The target was a DUF4488 domain-containing protein from Flavobacteriaceae.

Target sequence: MKLITGFLFIILVTTFTAYGQTIEQQYMEKLKFIVGDWVGVSAAYEEGKIKVQVPAYEKISYQLDKSIITIDLKSESLQLHTVIYYDAKDKTYYYNSYYQTGAGRYKATLSTDNKFIVNASPTKRFIFHAPTPDTFQEYGEKLVDGKWIKYFEDNFTRIE

Starting minibinder: MTKEELEELEKSLEFGMKVFRIFRYANFNPDADADDLDDEEEKAIFKEYRHYSKEERKEIYQAVLAAEVEGQKMYVRGEKKLKQ

Backbone model:
């Protein structure tokens, strides 16, 4: 009885420690640096100068057993819901945004320096980067004369 | 924070968001008319904007921005505690 009980416990522990993630979960785990409740200031640029600054809040969380990430954004004039997932067949991240008047679906990549880059069009992209564990930056760039030029930047602090 | 306090904070944050919308709108549209706005509270904010100096408008905008950021932190913390 005790040997069987001890053997069953060892098997349970080894099977639990050997429990793997799906490919989708593994790739979504790499994005954990964006997860949190974030508050900050959204700035729009025009000709290299800040033209508008507004408060912004993002709630970024895992869903469906960490197989997707959801982003809920609230700012002065924009509310959107975004779903990020990894498609193992396409070997690609997808960034699906839903807002009151439409939706967008974009391919995304994670760079080796932990920038999550969303390709909104051939000339526009969004970059997600966490310079520190408690700060989070989201910025947009557009391609002008062969150079990527920042046109907005959101700077967030983690809500403790 | 009680549920009632959280609801009052939410109303204050919504008012601050109206201030941002109207101050930005009026600043970028100097010939705009308050009658172009549908909401009575927005009209009132627009009228107050017109009475302030340029420097006062900037000061008010930055003060509301700082208060809104801090208020959002308080709201999120309060909401989490109510769910516990």
């Amino acid at each position: 009885m005790k040997l069987i009980t001890g053997f069953l416990f060892i098997i349970l522990v080894t099977t639990f420690t050997a429990y793997g993630q799906t490919i989708e979960q593994q790739y979504m785990e790499k994005l954990k640096f964006i997860v949190g409740d974030w508050v900050g200031v959204s700035a729009a640029y025009e000709e290299g100068k800040i033209k508008v600054q507004v408060p912004a809040y993002e709630k970024i969380s895992y869903q469906l057993d960490k197989s997707i990430i959801t982003i809920d954004l609230k700012s002065e004039s924009l509310q959107l819901h975004t779903v990020i997932y990894y498609d193992a067949k396409d070997k690609t991240y997808y960034y699906n945004s839903y807002y009151q008047t439409g939706a967008g679906r974009y391919k995304a990549t994670l760079s080796t320096d932990n920038k999550f880059i969303v390709n909104a069009s051939p000339t526009k992209r969004f970059i997600f980067h966490a310079p520190t564990p408690d700060t989070f930056q989201e910025y947009g760039e557009k391609l002008v004369d062969g150079k990527w030029i920042k046109y907005f930047e959101d700077n967030f602090t983690r809500i403790e | 924070m009680t549920k009632e306090e959280l609801e009052e904070l939410e109303k204050s944050l919504e008012f601050g968001m109206k201030v941002f919308r109207i101050f930005r709108y009026a600043n970028f549209n100097p010939d705009a008319d308050a009658d172009d706005l549908d909401d009575e509270e927005e009209k009132a904010i627009f009228k107050e904007y017109r009475h302030y100096s340029k420097e006062e408008r900037k000061e008010i905008y930055q003060a509301v921005l700082a208060a809104e950021v801090e208020g959002q932190k308080m709201y999120v913390r309060g909401e989490k505690k109510l769910k516990q």

Nothing here rests on binding measurements; every structure and outcome is a prediction.

Trial 1 changed the binder's F to K at position 20 and V to L at position 69. Predicted affinity was far lower than for the starting design, which remained the current lead. F20, in helix 1, had rested against target P55, and V69, in helix 3, against target V39. The variant could not be placed reliably, so its contacts were unknown, but a charged lysine may have suited this nonpolar surface poorly.

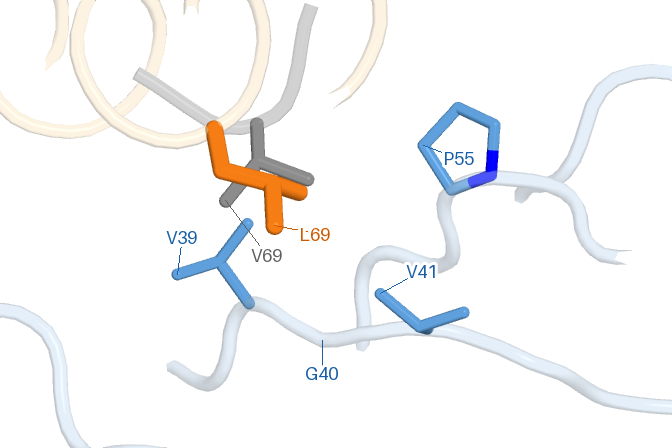
V to L at position 69 near target V39, G40, V41 and P55, with the old side chain gray, the new one orange and target residues blue. The close-ups each come from a single predicted structure, whose polar contacts are dashed; a bond that most other predictions lack is treated as absent in the text.

Trial 2 combined M to F at position 17, F to Y at 20, K to E at 73 and R to D at 77, and predicted affinity fell sharply. M17 had touched target S75 and E76, and K73 target V39 and I159. No dependable binding mode emerged; the new acids may have been repelled by target D37 and E160.

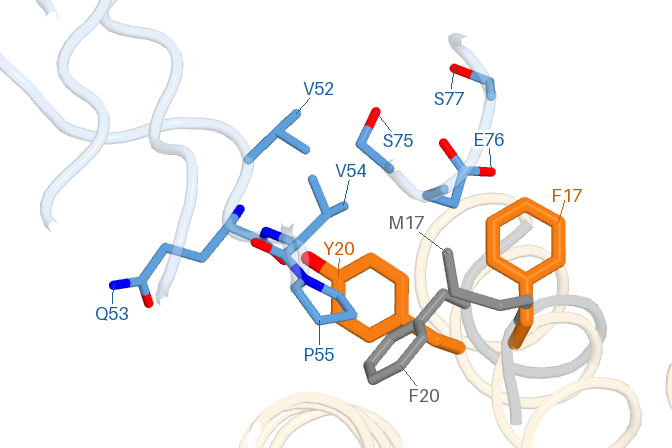
M to F at position 17 and F to Y at 20, overlaid on the earlier pose near target P55, S75 and E76.

In trial 3, E to D at position 68 and V to A at 69 gave much lower predicted affinity. Both mutations shortened side chains that had reached the target, at P55 and V39 respectively, so lost packing was a plausible cause.

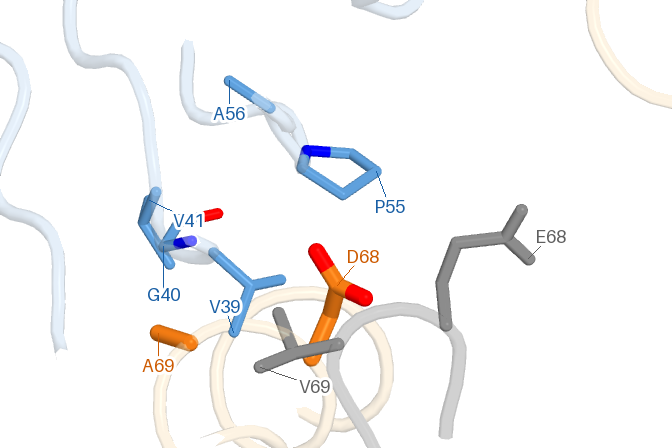
E to D at position 68 and V to A at 69, overlaid near target V39 and P55.

Trial 4 paired V to M at position 69 with R to H at 77. Predicted affinity was again far lower. R77 had only grazed target I159 and E160, which cast more suspicion on replacing the packed valine, though neither mutation was tested alone.

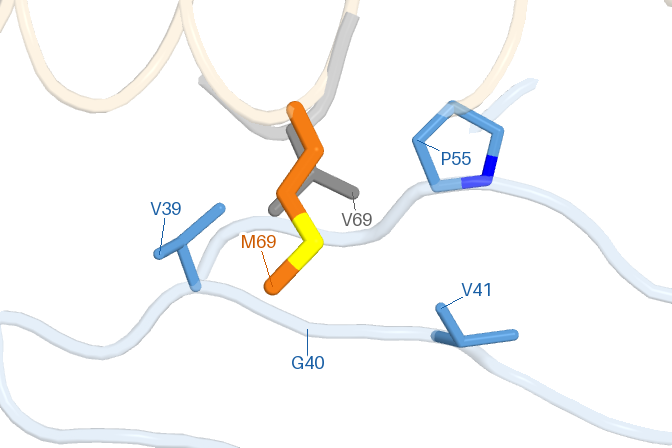
V to M at position 69, overlaid near target V39, G40 and V41.

Trial 5 made R to F at position 24, L to V at 65, E to K at 68 and K to R at 73, with a steep drop in predicted affinity. R24 had formed a salt bridge with target E76, which phenylalanine cannot do. L65 had nestled against target V41, V54 and P55, a hydrophobic patch that valine might cover less fully.

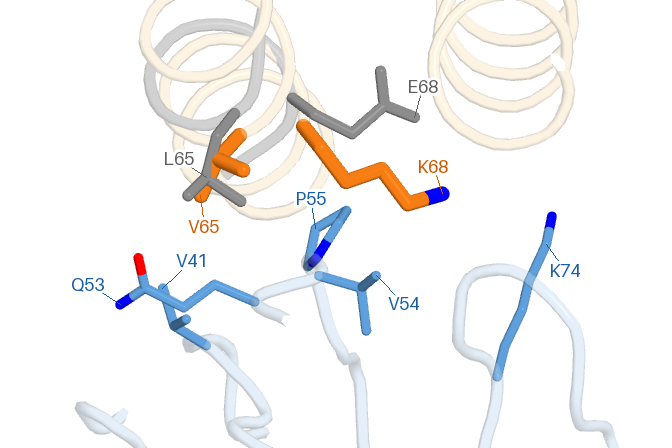
L to V at position 65 and E to K at 68, overlaid near target V41, P55 and K74.

Trial 6, V to Y at position 69 with V to I at 76, left predicted affinity far below the current lead's. V76 had sat against target D37, Y57 and I159. Both replacements added bulk, and the tyrosine in particular may have held helix 3 away from the target's strands.

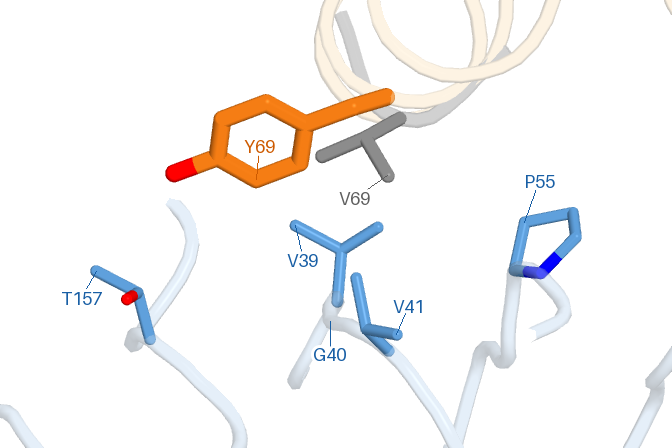
V to Y at position 69, overlaid near target V39, G40 and T157.

Trial 7 introduced F to Y at position 28, Q to G at 62, R to N at 77 and K to T at 80. Predicted affinity was much lower. F28 had leaned on target K51, and K80 had paired with target D37. Losing that salt bridge could have mattered, as could putting a flexible glycine into helix 3.

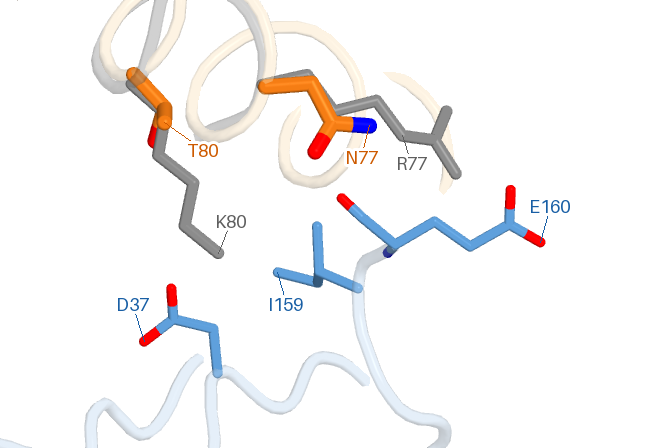
R to N at position 77 and K to T at 80, beside target D37, I159 and E160.

With Y to S at position 61 and K to V at 73, trial 8 lowered predicted affinity greatly. Y61 had hydrogen-bonded to the backbone of target Q53, probably beyond a serine's reach. Valine likewise lacks the long stem that K73 had laid across target V39 and I159.

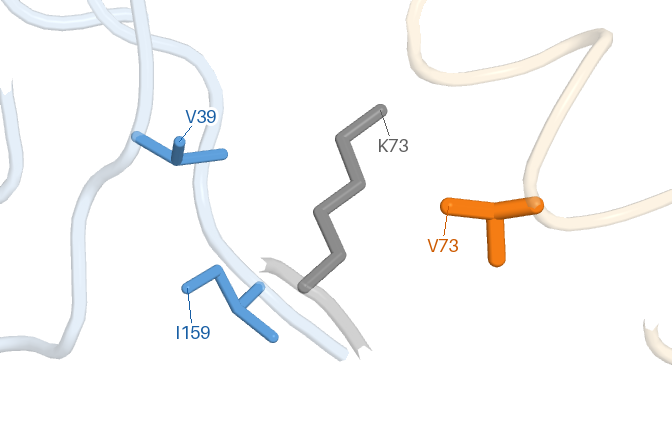
K to V at position 73, overlaid near target V39 and I159.

Trial 9 tested F to L at position 20 and R to M at 24. Predicted affinity was lower, though less drastically than in earlier trials. The variant's placement was uncertain. Leucine kept position 20 nonpolar, whereas methionine gave up the charge that had attracted target E76, one possible cause.

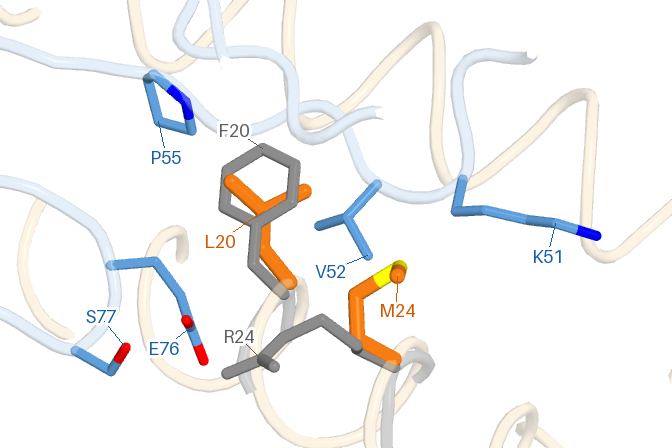
F to L at position 20 and R to M at 24, overlaid near target V52, P55 and E76.

Trial 10 changed F to E at position 28 and D to E at 38. Predicted affinity was higher, and this variant became the current lead. Where F28 had met target K51, E28 only brushed target V52, and loop position 38 had no lasting contact before or after. Binder F20 and R24 gained contact with target V54, binder V69 shifted from target V39 to G40, and binder M17 left target S75. A small resettling of the helices may have helped, but the contacts did not show which mutation was responsible.

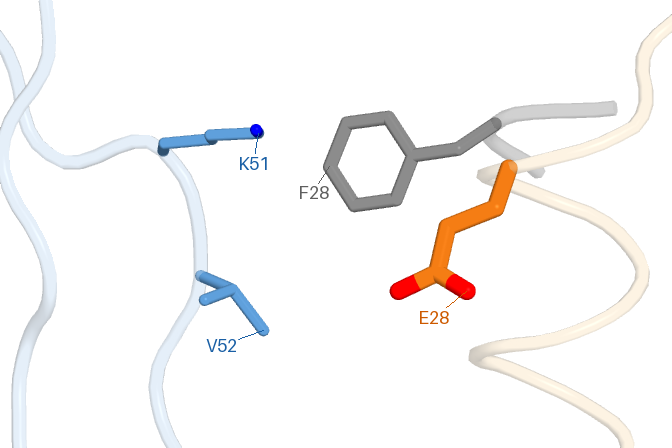
F to E at position 28, beside target K51 and V52.

Trial 11 applied R to Y at position 24, E to Y at 28, L to M at 65 and R to K at 77. Predicted affinity came out far lower than the current lead's. R24 had lain along target V52 and V54, and L65 against target V41, Q53, V54 and P55, so two neighboring sets of contacts may have been disturbed together.

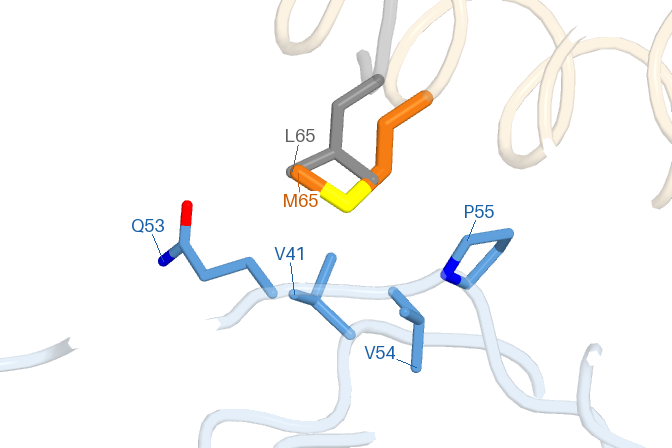
L to M at position 65, beside target V41, Q53, V54 and P55.

In trial 12, L to H at position 65 and K to Y at 80 made predicted affinity much lower. Polar histidine was probably a poor match for the patch under L65, and tyrosine could not reproduce K80's salt bridge to target D37.

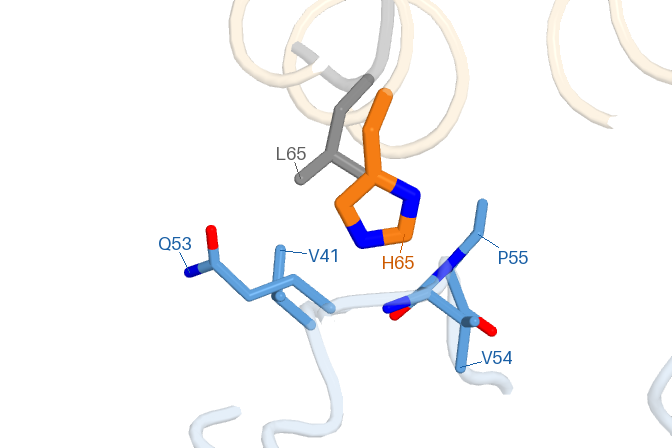
L to H at position 65, overlaid near target V41, V54 and P55.

Trial 13 brought together L to F at position 65, E to Q at 68, K to Q at 73 and K to R at 80. The loss in predicted affinity was large. All four original residues had contacted the target. Phenylalanine may have been too bulky against target V41 and P55, but without a trustworthy structure the cause stayed open.

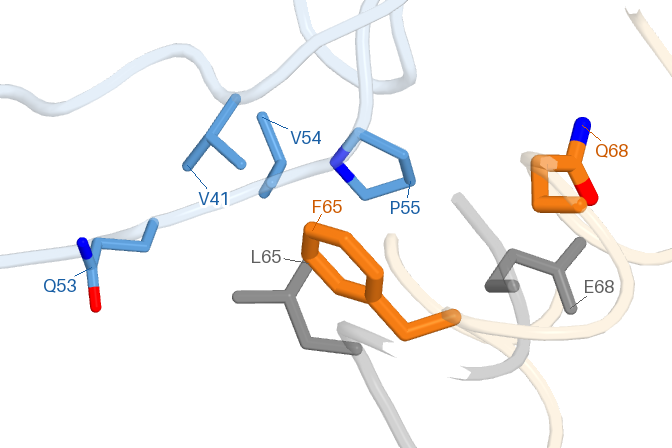
L to F at position 65 and E to Q at 68, beside target V41, V54 and P55.

Trial 14 made R to K at position 21, K to E at 47, Q to K at 62 and Q to L at 72. Predicted affinity was essentially unchanged, and the current lead was kept. L72 settled onto target V39, which Q72 had only skimmed. However, K62 lost the hydrogen bond to target Q53, K21 scarcely reached target E76, binder V69 left target G40, and binder K83 approached the like-charged target K59. Position 47 stayed off the interface. Gains and losses may have cancelled.

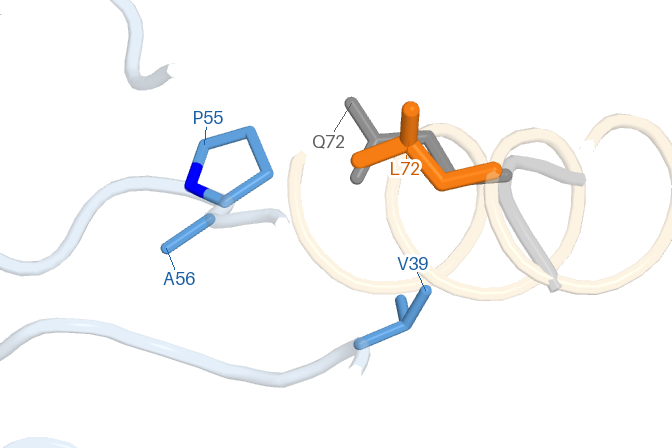
Q to L at position 72, beside target V39, P55 and A56.

Trial 15 combined F to L at position 20, E to F at 28, H to G at 51 and Q to L at 72. Predicted affinity was far higher, and all four mutations passed into the current lead. L20 kept the contact with target P55, the restored F28 lay against target K51 and V52, and L72 again engaged target V39. Binder V76 also reached target V39, and binder K80 added packing against target D37. Binder position 51, in helix 2, made no persistent contact either way. Fuller hydrophobic coverage was a likely reason, although no mutation was isolated.

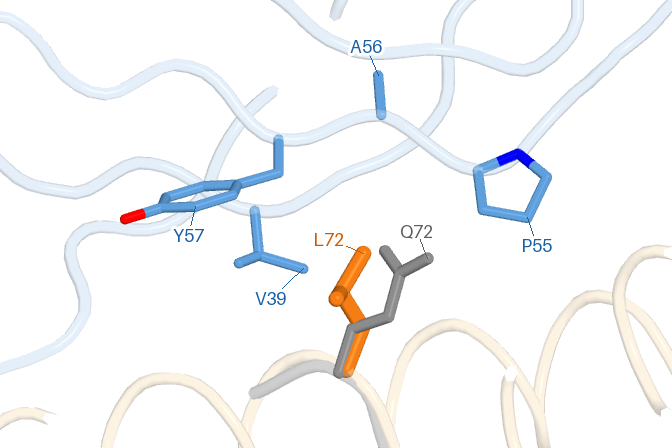
Q to L at position 72, beside target V39, P55, A56 and Y57.

Trial 16 changed R to F at position 24 and K to F at 73, sending predicted affinity far below the current lead's. R24 had both covered target V52 and V54 and paired with target E76, while K73 had spanned target V39 and I159. Rigid, uncharged rings may have been poor substitutes for these flexible chains.

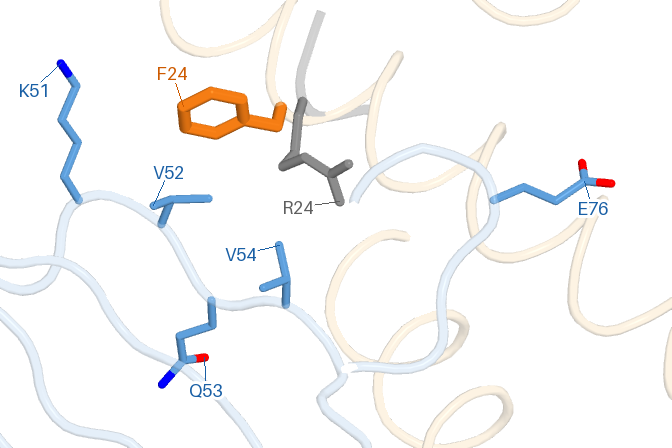
R to F at position 24, beside target V52, V54 and E76.

Trial 17 introduced R to Q at position 24, F to Q at 28, V to P at 69 and R to K at 77. Predicted affinity was much lower. The glutamines removed the charge facing target E76 and the ring over target K51 and V52. Proline probably distorted helix 3 where V69 had met target G40 and P55.

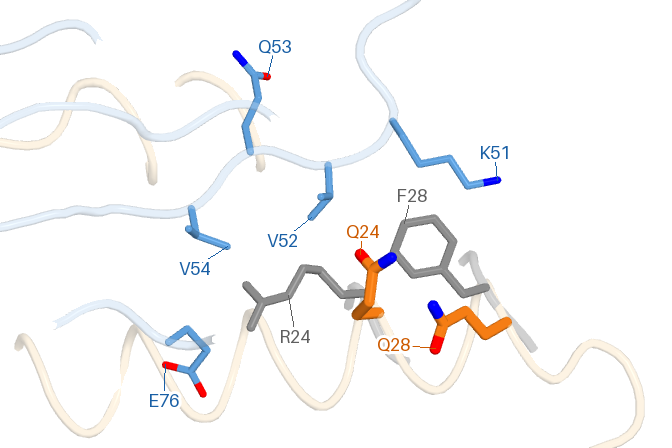
R to Q at position 24 and F to Q at 28, overlaid near target K51, V52 and E76.

The best design overall came from trial 15, with far higher predicted affinity than the start and a confidently modelled interface. Its net mutations were F to L at position 20, D to E at 38, H to G at 51 and Q to L at 72.

Final sequence: MTKEELEELEKSLEFGMKVLRIFRYANFNPDADADDLEDEEEKAIFKEYRGYSKEERKEIYQAVLAAEVEGLKMYVRGEKKLKQ

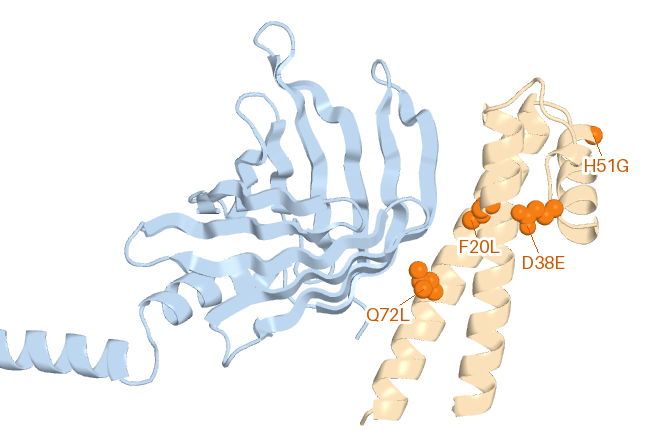
The final complex, with the target pale blue, the binder pale orange and side chains that differ from the start as orange spheres.

The predictions favored a binder that covered the target's nonpolar strand residues with aliphatic side chains. In helix 3, that meant L65 on target V41, V54 and P55, V69 over target G40, L72 on target V39, and V76 against target V39, Y57 and I159. Helix 1 added M17 and L20 on target P55, and F28 on target K51 and V52, although glutamate also served at position 28 in one lead.

Around this core, the favored design paired binder R21 and R24 with target E76 and binder K80 with target D37, and hydrogen-bonded binder Y61 and Q62 to target Q53. The long side chains of binder E68 and K73 supplied further packing. Because mutations always came in groups, the cautions are inferences: the predictions disfavored removing the positive charge at position 24 or 80, resizing V69, replacing L65 or E68, and exchanging K73, even for chemically similar residues.